The target is integrase.

Target sequence: MLDDASNTPPQYVIELRAWISDWYDHAFKVGYVYPPFALDAAIADRLEGYFQAGLTPAEGAIAFFGLVH

Starting nanobody, numbered sequentially along the chain: EVQLVESGGGLVQAGGSLRLFCAASGFTVSSYVMAWLRQAPGKRREWVADISPKELILYADSVKDRFTISRDNAKNTVSLQMNSLKPEDTAIYFCARSEDSSNKVGWPDEGFYAYWGQGTQVTVSS

All structures and outcomes here are computed predictions, and none comes from a measurement.

## Mutant 1

What does L56G+K104L+P108E do to the starting design, the first template? Binder Leu56 rests against target Tyr24, binder Lys104 grazes target Ser21 and Asp25, and binder Pro108 meets target Arg17.

The mutant is expected to be a weaker binder. It cannot be placed reliably on the target, perhaps because Gly56 and Glu108 give up nonpolar contact.

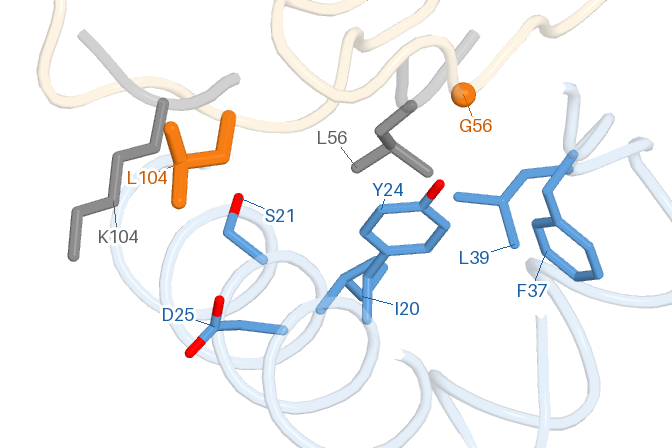
L56G+K104L near target Ser21, Tyr24 and Asp25, with old side chains gray, new ones orange and target residues blue. Throughout, dashed lines are the polar contacts of just the one model drawn; a bond that most other predictions lack is treated as absent in the text.

## Mutant 2

Binder Leu56 touches target Tyr24, and the backbone of binder Gly106 hydrogen-bonds to target Arg17. How does L56Y+G106A fare?

It is a predicted loss, with no dependable pose. Both substitutions add bulk, so crowding at either site is plausible.

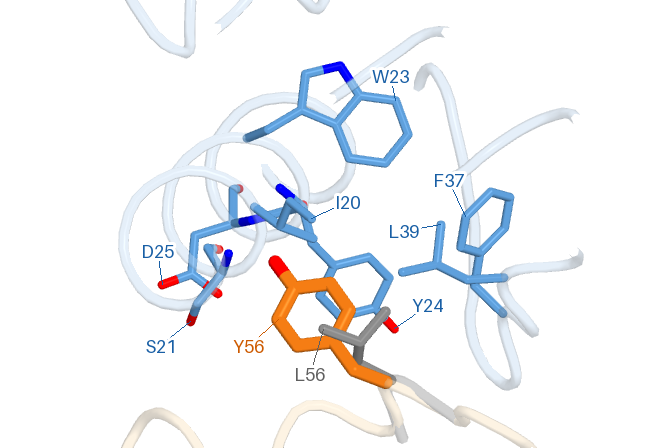
L56Y overlaid on the template's pose, near target Tyr24, Phe37 and Leu39.

## Mutant 3

What follows from L56V+V105I, where binder Leu56 contacts target Tyr24 and binder Val105 lies against target Arg17 and Ser21?

The predicted effect is negative, and the binding geometry is uncertain. Both positions stay hydrophobic, which suggests that shape matters at one or both.

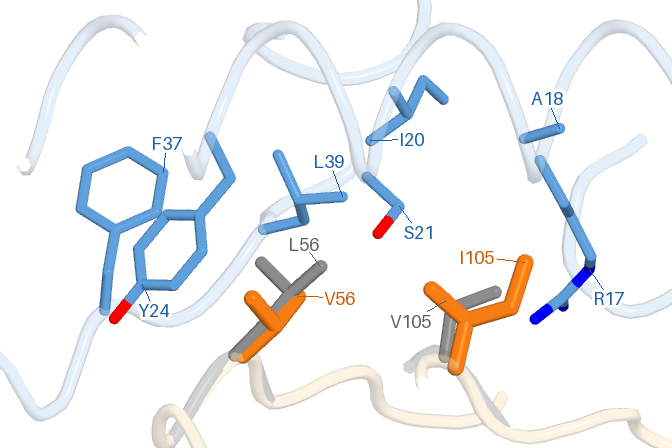
L56V+V105I overlaid on the template's pose, near target Arg17, Ser21 and Tyr24.

## Mutant 4

Binder Glu55 touches target Pro35 and Pro36, and binder Ile57 touches target Ala38. Both form backbone hydrogen bonds with target Phe37, and the isoleucine also with target Leu39. What does E55P+I57T do?

The mutant is inferior by the score and has no clear placement. Proline lacks an amide hydrogen and restricts the backbone, which may disturb this pairing, while threonine offers less nonpolar surface.

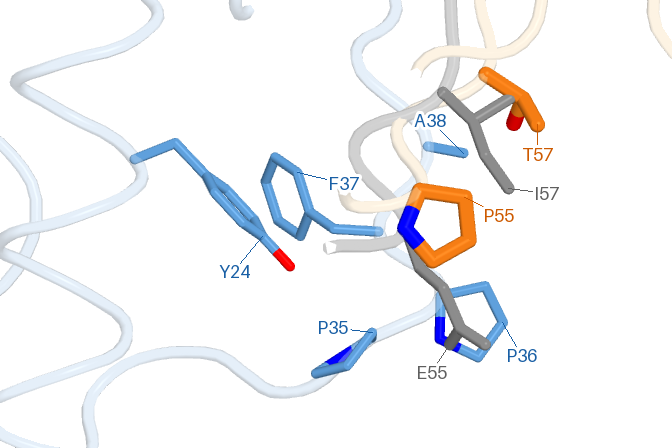
E55P+I57T beside target Pro35, Pro36, Phe37 and Ala38.

## Mutant 5

How does L56Y+I57A+D109H compare with the template? Binder Leu56 meets target Tyr24, binder Ile57 runs along target Phe37 to Leu39, and binder Asp109 has no lasting contact.

Weaker binding is expected. No convincing pose emerges, though crowding by Tyr56 or lost packing at Ala57 could contribute.

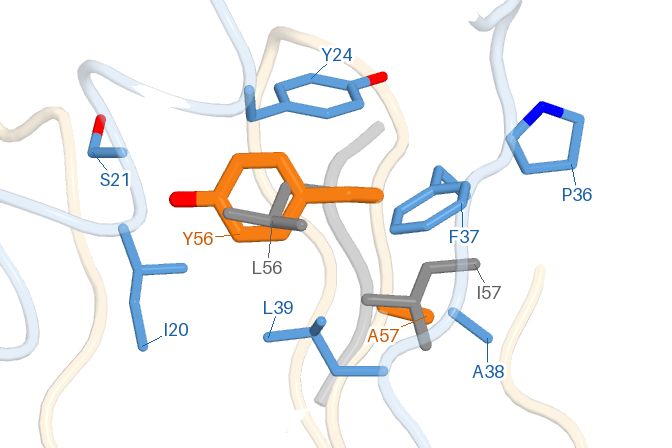
L56Y+I57A overlaid on the template's pose, near target Tyr24 and Ala38.

## Mutant 6

Binder Lys54 forms a salt bridge with target Asp25 and a backbone hydrogen bond to target Tyr24. Binder Glu55 lines target Pro35 to Phe37, and binder Gly106 bonds to target Arg17. What comes of K54Y+E55F+G106E?

The result is a predicted loss, with the pose unresolved. Tyrosine cannot keep the salt bridge, which is one possible cause alongside the added bulk.

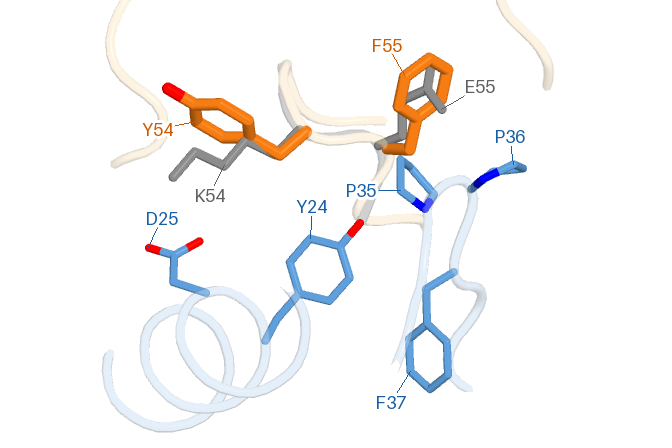
K54Y+E55F overlaid on the template's pose, near target Asp25, Pro35 and Pro36.

## Mutant 7

Binder Leu58 sits against target Leu39, while binder Trp107 covers target Val13, Ile14 and Arg17. What is the effect of L58I+W107L?

This mutant is expected to be a much stronger binder and becomes the template. Binder Ile58 still meets target Leu39, binder Leu107 rests on target Ile14, and the pose shifts. Binder Lys54 trades its salt bridge for packing against target Tyr24 and Phe28. Binder Asn103 gains a backbone hydrogen bond to target Ser21, while binder Val105 stops packing against target Arg17 and Ser21. The smaller leucine may let CDR3, the third binding loop, settle better against the helical surface, but neither substitution is tested alone.

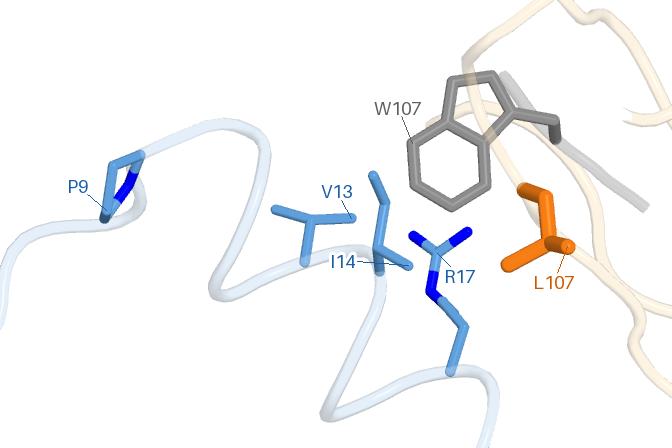
W107L beside target Val13, Ile14 and Arg17.

## Mutant 8

What happens with L107D+P108D, given that binder Leu107 touches target Ile14 and binder Pro108 now touches target Val13 and Ile14?

A large predicted loss follows, and no reliable pose is found. Two carboxylates are probably costly to bury against this hydrophobic patch.

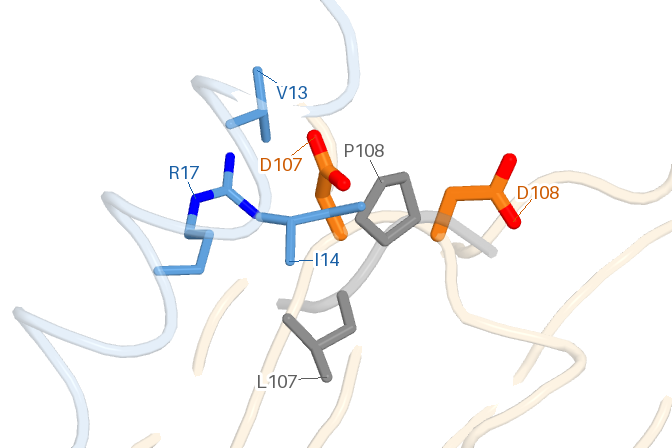
L107D+P108D overlaid on the template's pose, near target Val13, Ile14 and Arg17.

## Mutant 9

Binder Ile57 pairs with the backbone of target Phe37 and Leu39 and touches target Ala38, while binder Ile58 contacts target Leu39. How does I57L+I58V fare?

The predicted effect is about neutral, and the template stays. Binder Leu57 keeps its contacts and adds packing against target Pro36 and Phe37, and binder Val58 still reaches target Leu39. These similar aliphatic side chains seem to preserve the fit.

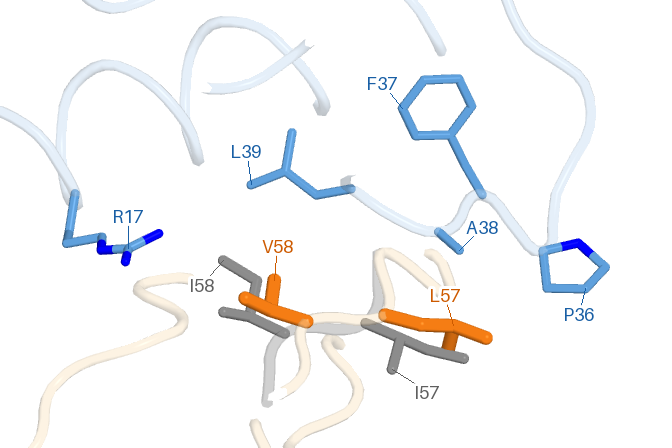
I57L+I58V beside target Pro36, Phe37, Ala38 and Leu39.

## Mutant 10

What does E55M+N103H+V105Q do? Binder Glu55 lines target Pro35 to Phe37, binder Asn103 hydrogen-bonds to target Ser21, Asp22 and Asp25, and the backbone of binder Val105 bonds to target Ser21.

By the score, the mutant is far inferior. In the binder, Met55 and Gln105 keep the old contacts and Lys54 regains its salt bridge, but His103 merely rests against target Asp25. Losing the asparagine's hydrogen bonds is the likeliest cost.

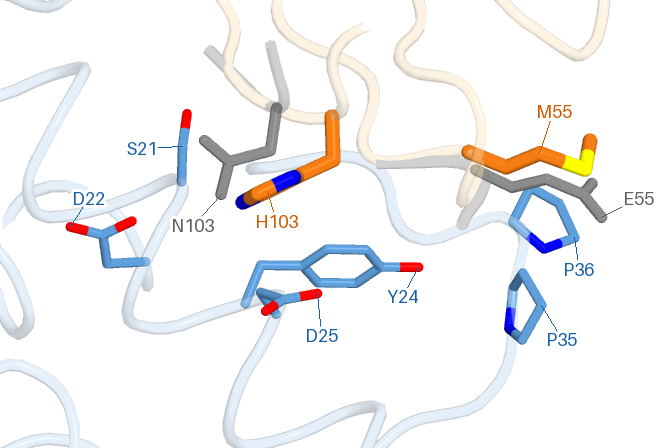
E55M+N103H near target Ser21, Asp22, Asp25, Pro35 and Pro36.

## Mutant 11

With binder Ile57 lying along target Phe37 to Leu39, and the backbone of binder Val105 bonded to target Ser21, what does I57Y+V105A bring?

Much weaker binding is expected. Binder Tyr57 keeps the backbone pairing and adds packing, but binder Ala105 only brushes target Arg17 and Ser21. The pose shifts, and binder Asn103 loses its bonds to target Ser21 and Asp22. That may outweigh new packing against target Arg17 and a restored salt bridge to target Asp25.

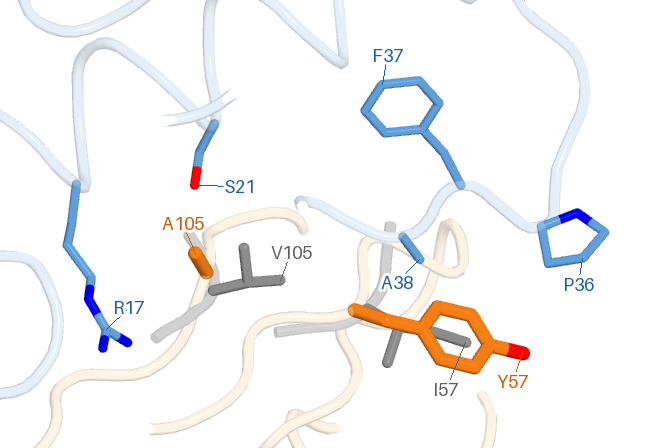
I57Y+V105A near target Arg17, Ser21, Pro36, Phe37 and Ala38.

## Mutant 12

Binder Leu56 now contacts target Tyr24 and Phe37, and binder Ile58 meets target Leu39. How does L56V+I58L compare?

The predicted effect is strongly negative, with no trustworthy placement. Valine may be too short to reach the aromatic rings, and restoring Leu58 may undo part of the earlier gain.

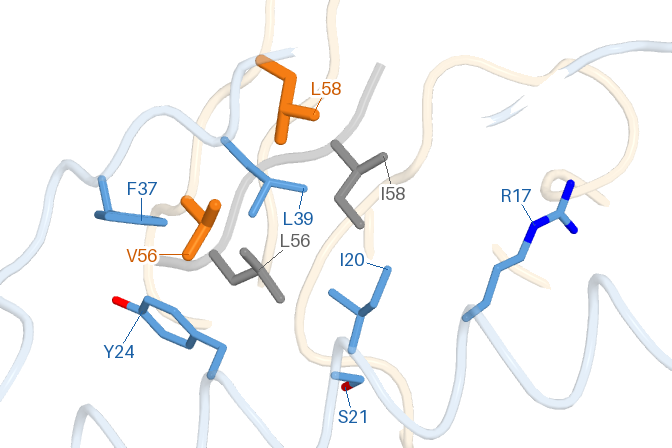
L56V+I58L beside target Tyr24, Phe37 and Leu39.

## Mutant 13

What results from S52F+G106S+P108A? Binder Ser52 skims target Tyr24, binder Gly106 bonds through its backbone to target Arg17, and binder Pro108 lies on target Val13 and Ile14.

This is a large predicted loss, and the pose is uncertain. Replacing glycine and proline may reshape CDR3, and phenylalanine may not fit at binder position 52.

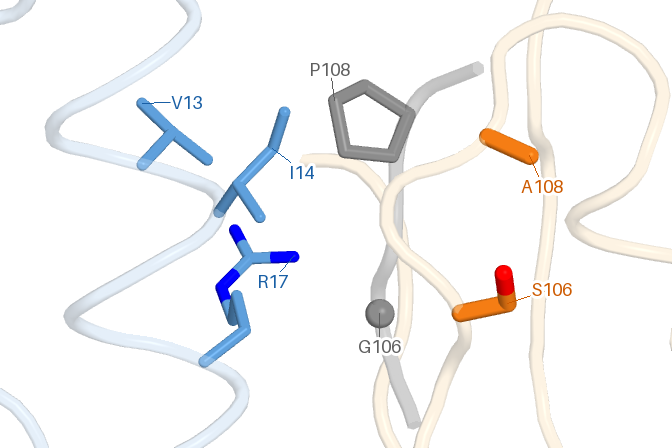
G106S+P108A overlaid on the template's pose, near target Val13, Ile14 and Arg17.

## Mutant 14

Binder Ser31 and Asp109 make no persistent target contact, while binder Lys104 touches target Ala18 and forms a salt bridge with target Asp22. What does S31T+K104Y+D109F do?

The mutant is superior by the score and becomes the template. Binder Thr31 stays out of steady contact, binder Tyr104 leans on target Ser21, and binder Phe109 reaches target Asp4, Pro10 and Val13. Binder Trp47 now touches target Asp3, and binder Asp50 and Lys54 form salt bridges with target Arg17 and Asp25, respectively. Some packing against target Tyr24, Phe28 and Phe37 is lost. The phenylalanine plausibly helps by extending the hydrophobic interface, though its share is not isolated.

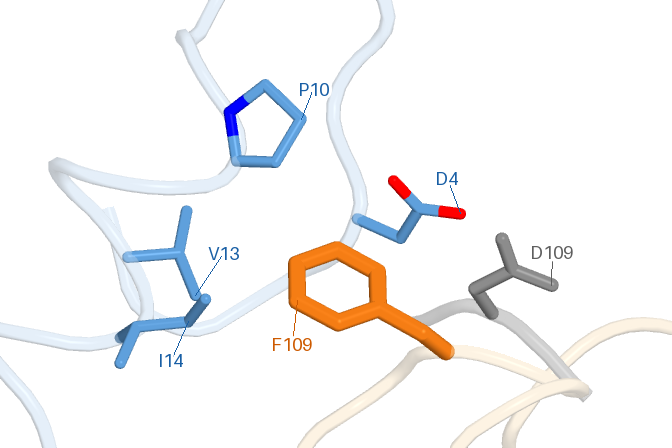
D109F near target Asp4, Pro10 and Val13, with the earlier binder laid onto the mutant's pose.

## Mutant 15

Binder Leu56 now touches target Ser21, Tyr24 and Leu39; binder Ile58 touches target Leu2, Arg17 and Leu39; and binder Pro108 touches target Asp3, Asp4, Val13 and Arg17. How does L56W+I58L+P108G fare?

It is expected to be a far weaker binder and finds no clear pose. Tryptophan may overfill its site, leucine may alter the fit, and glycine may loosen CDR3.

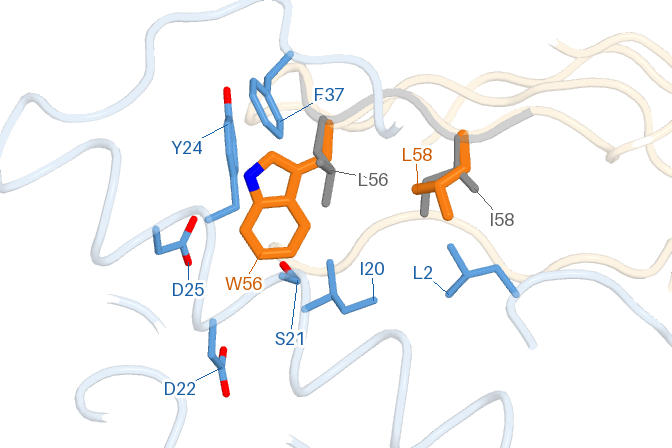
L56W+I58L overlaid on the template's pose, near target Leu2, Ser21 and Tyr24.

## Mutant 16

What follows from L56M+I57T+F109K? Binder Leu56 sits among target Ser21, Tyr24 and Leu39, binder Ile57 follows target Phe37 to Leu39, and binder Phe109 covers target Asp4, Pro10 and Val13.

The predicted loss is large, and the binder cannot be positioned with confidence. Threonine and lysine bring polarity to largely nonpolar contacts, which may be the cause, though the flexible methionine could also contribute.

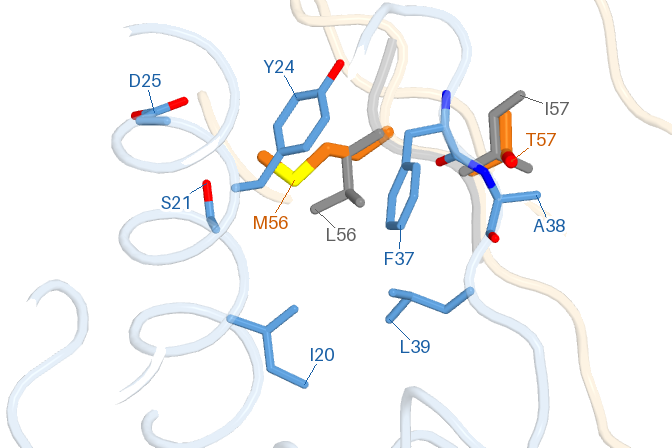
L56M+I57T overlaid on the template's pose, near target Tyr24, Ala38 and Leu39.

## Mutant 17

The backbone of binder Gly106 bonds to target Arg17, and binder Leu107 lies against target Ile14 and Arg17. What is the effect of G106F+L107Y?

The mutant is far inferior by the score. Binder Phe106 keeps the bond and packs against target Arg17, but binder Tyr107 leaves target Ile14 and only grazes target Pro9 and Arg17. Binder Trp47, Leu56 and Asp61 also lose contacts, suggesting that the larger rings disturb the wider fit.

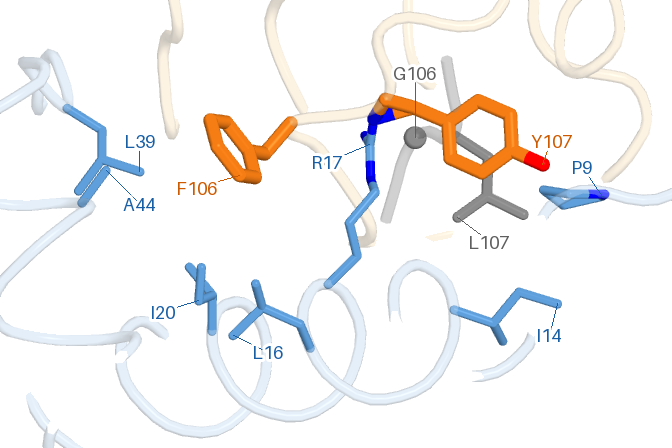
G106F+L107Y near target Pro9, Ile14 and Arg17.

## Mutant 18

Binder Asp50 forms a salt bridge with target Arg17, and binder Phe109 contacts target Asp4, Pro10 and Val13. What does D50S+F109L do?

Its predicted effect is strongly negative, with no dependable pose. Serine lacks the charge and leucine offers less surface than the ring, so either or both could be responsible.

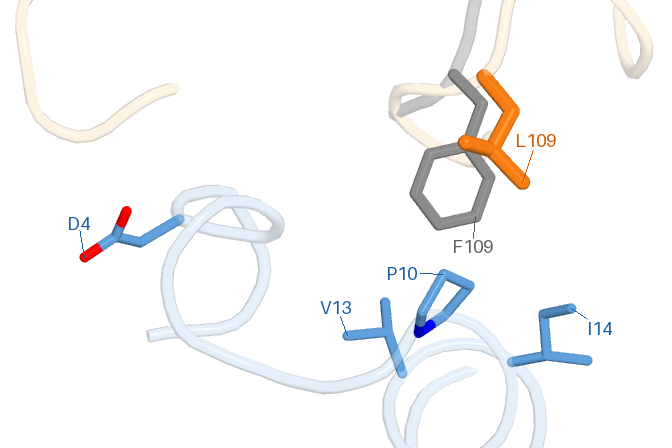
F109L beside target Asp4, Pro10 and Val13.

## What the predictions favor

The best design is mutant 14, which carries S31T+L58I+K104Y+W107L+D109F and is expected to be a much stronger binder than the starting design.

Final sequence: EVQLVESGGGLVQAGGSLRLFCAASGFTVSTYVMAWLRQAPGKRREWVADISPKELIIYADSVKDRFTISRDNAKNTVSLQMNSLKPEDTAIYFCARSEDSSNYVGLPFEGFYAYWGQGTQVTVSS

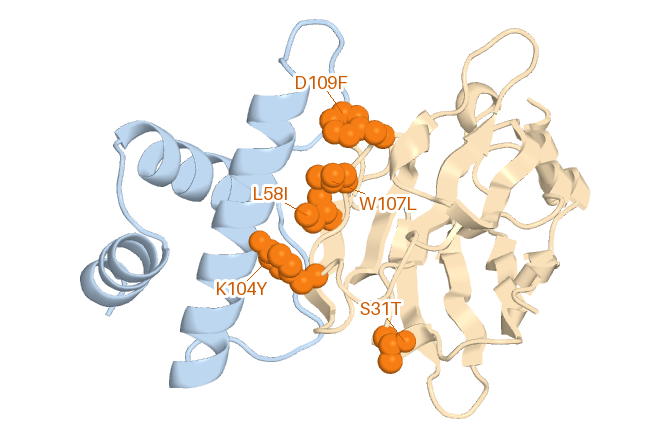
The final complex, with the target pale blue, the binder pale orange and side chains that differ from the start as orange spheres.

Because substitutions always come in groups, the preferences of single positions are inferences. In the second binding loop, CDR2, the predictions favor backbone pairing of binder positions 55 and 57 with the target's Phe37 to Leu39 loop. They also favor medium aliphatic side chains: binder Leu56 against target Tyr24, followed by Ile57 and Ile58, where a leucine and valine pair does about as well. Binder Asp50 and Lys54 supply opposite charges for target Arg17 and Asp25.

In CDR3, they favor binder Gly106 bonding to target Arg17, followed by nonpolar Leu107, Pro108 and Phe109 over the target's Pro10, Val13 and Ile14 patch. Binder Asn103, Tyr104 and Val105 appear worth keeping, with the last two resting on target Ser21.

The predictions argue against charged side chains on that hydrophobic patch, large rings at binder position 107 and removal of the charge at binder position 50. Every mutant that replaces binder Leu56, Gly106 or Pro108 is a predicted loss.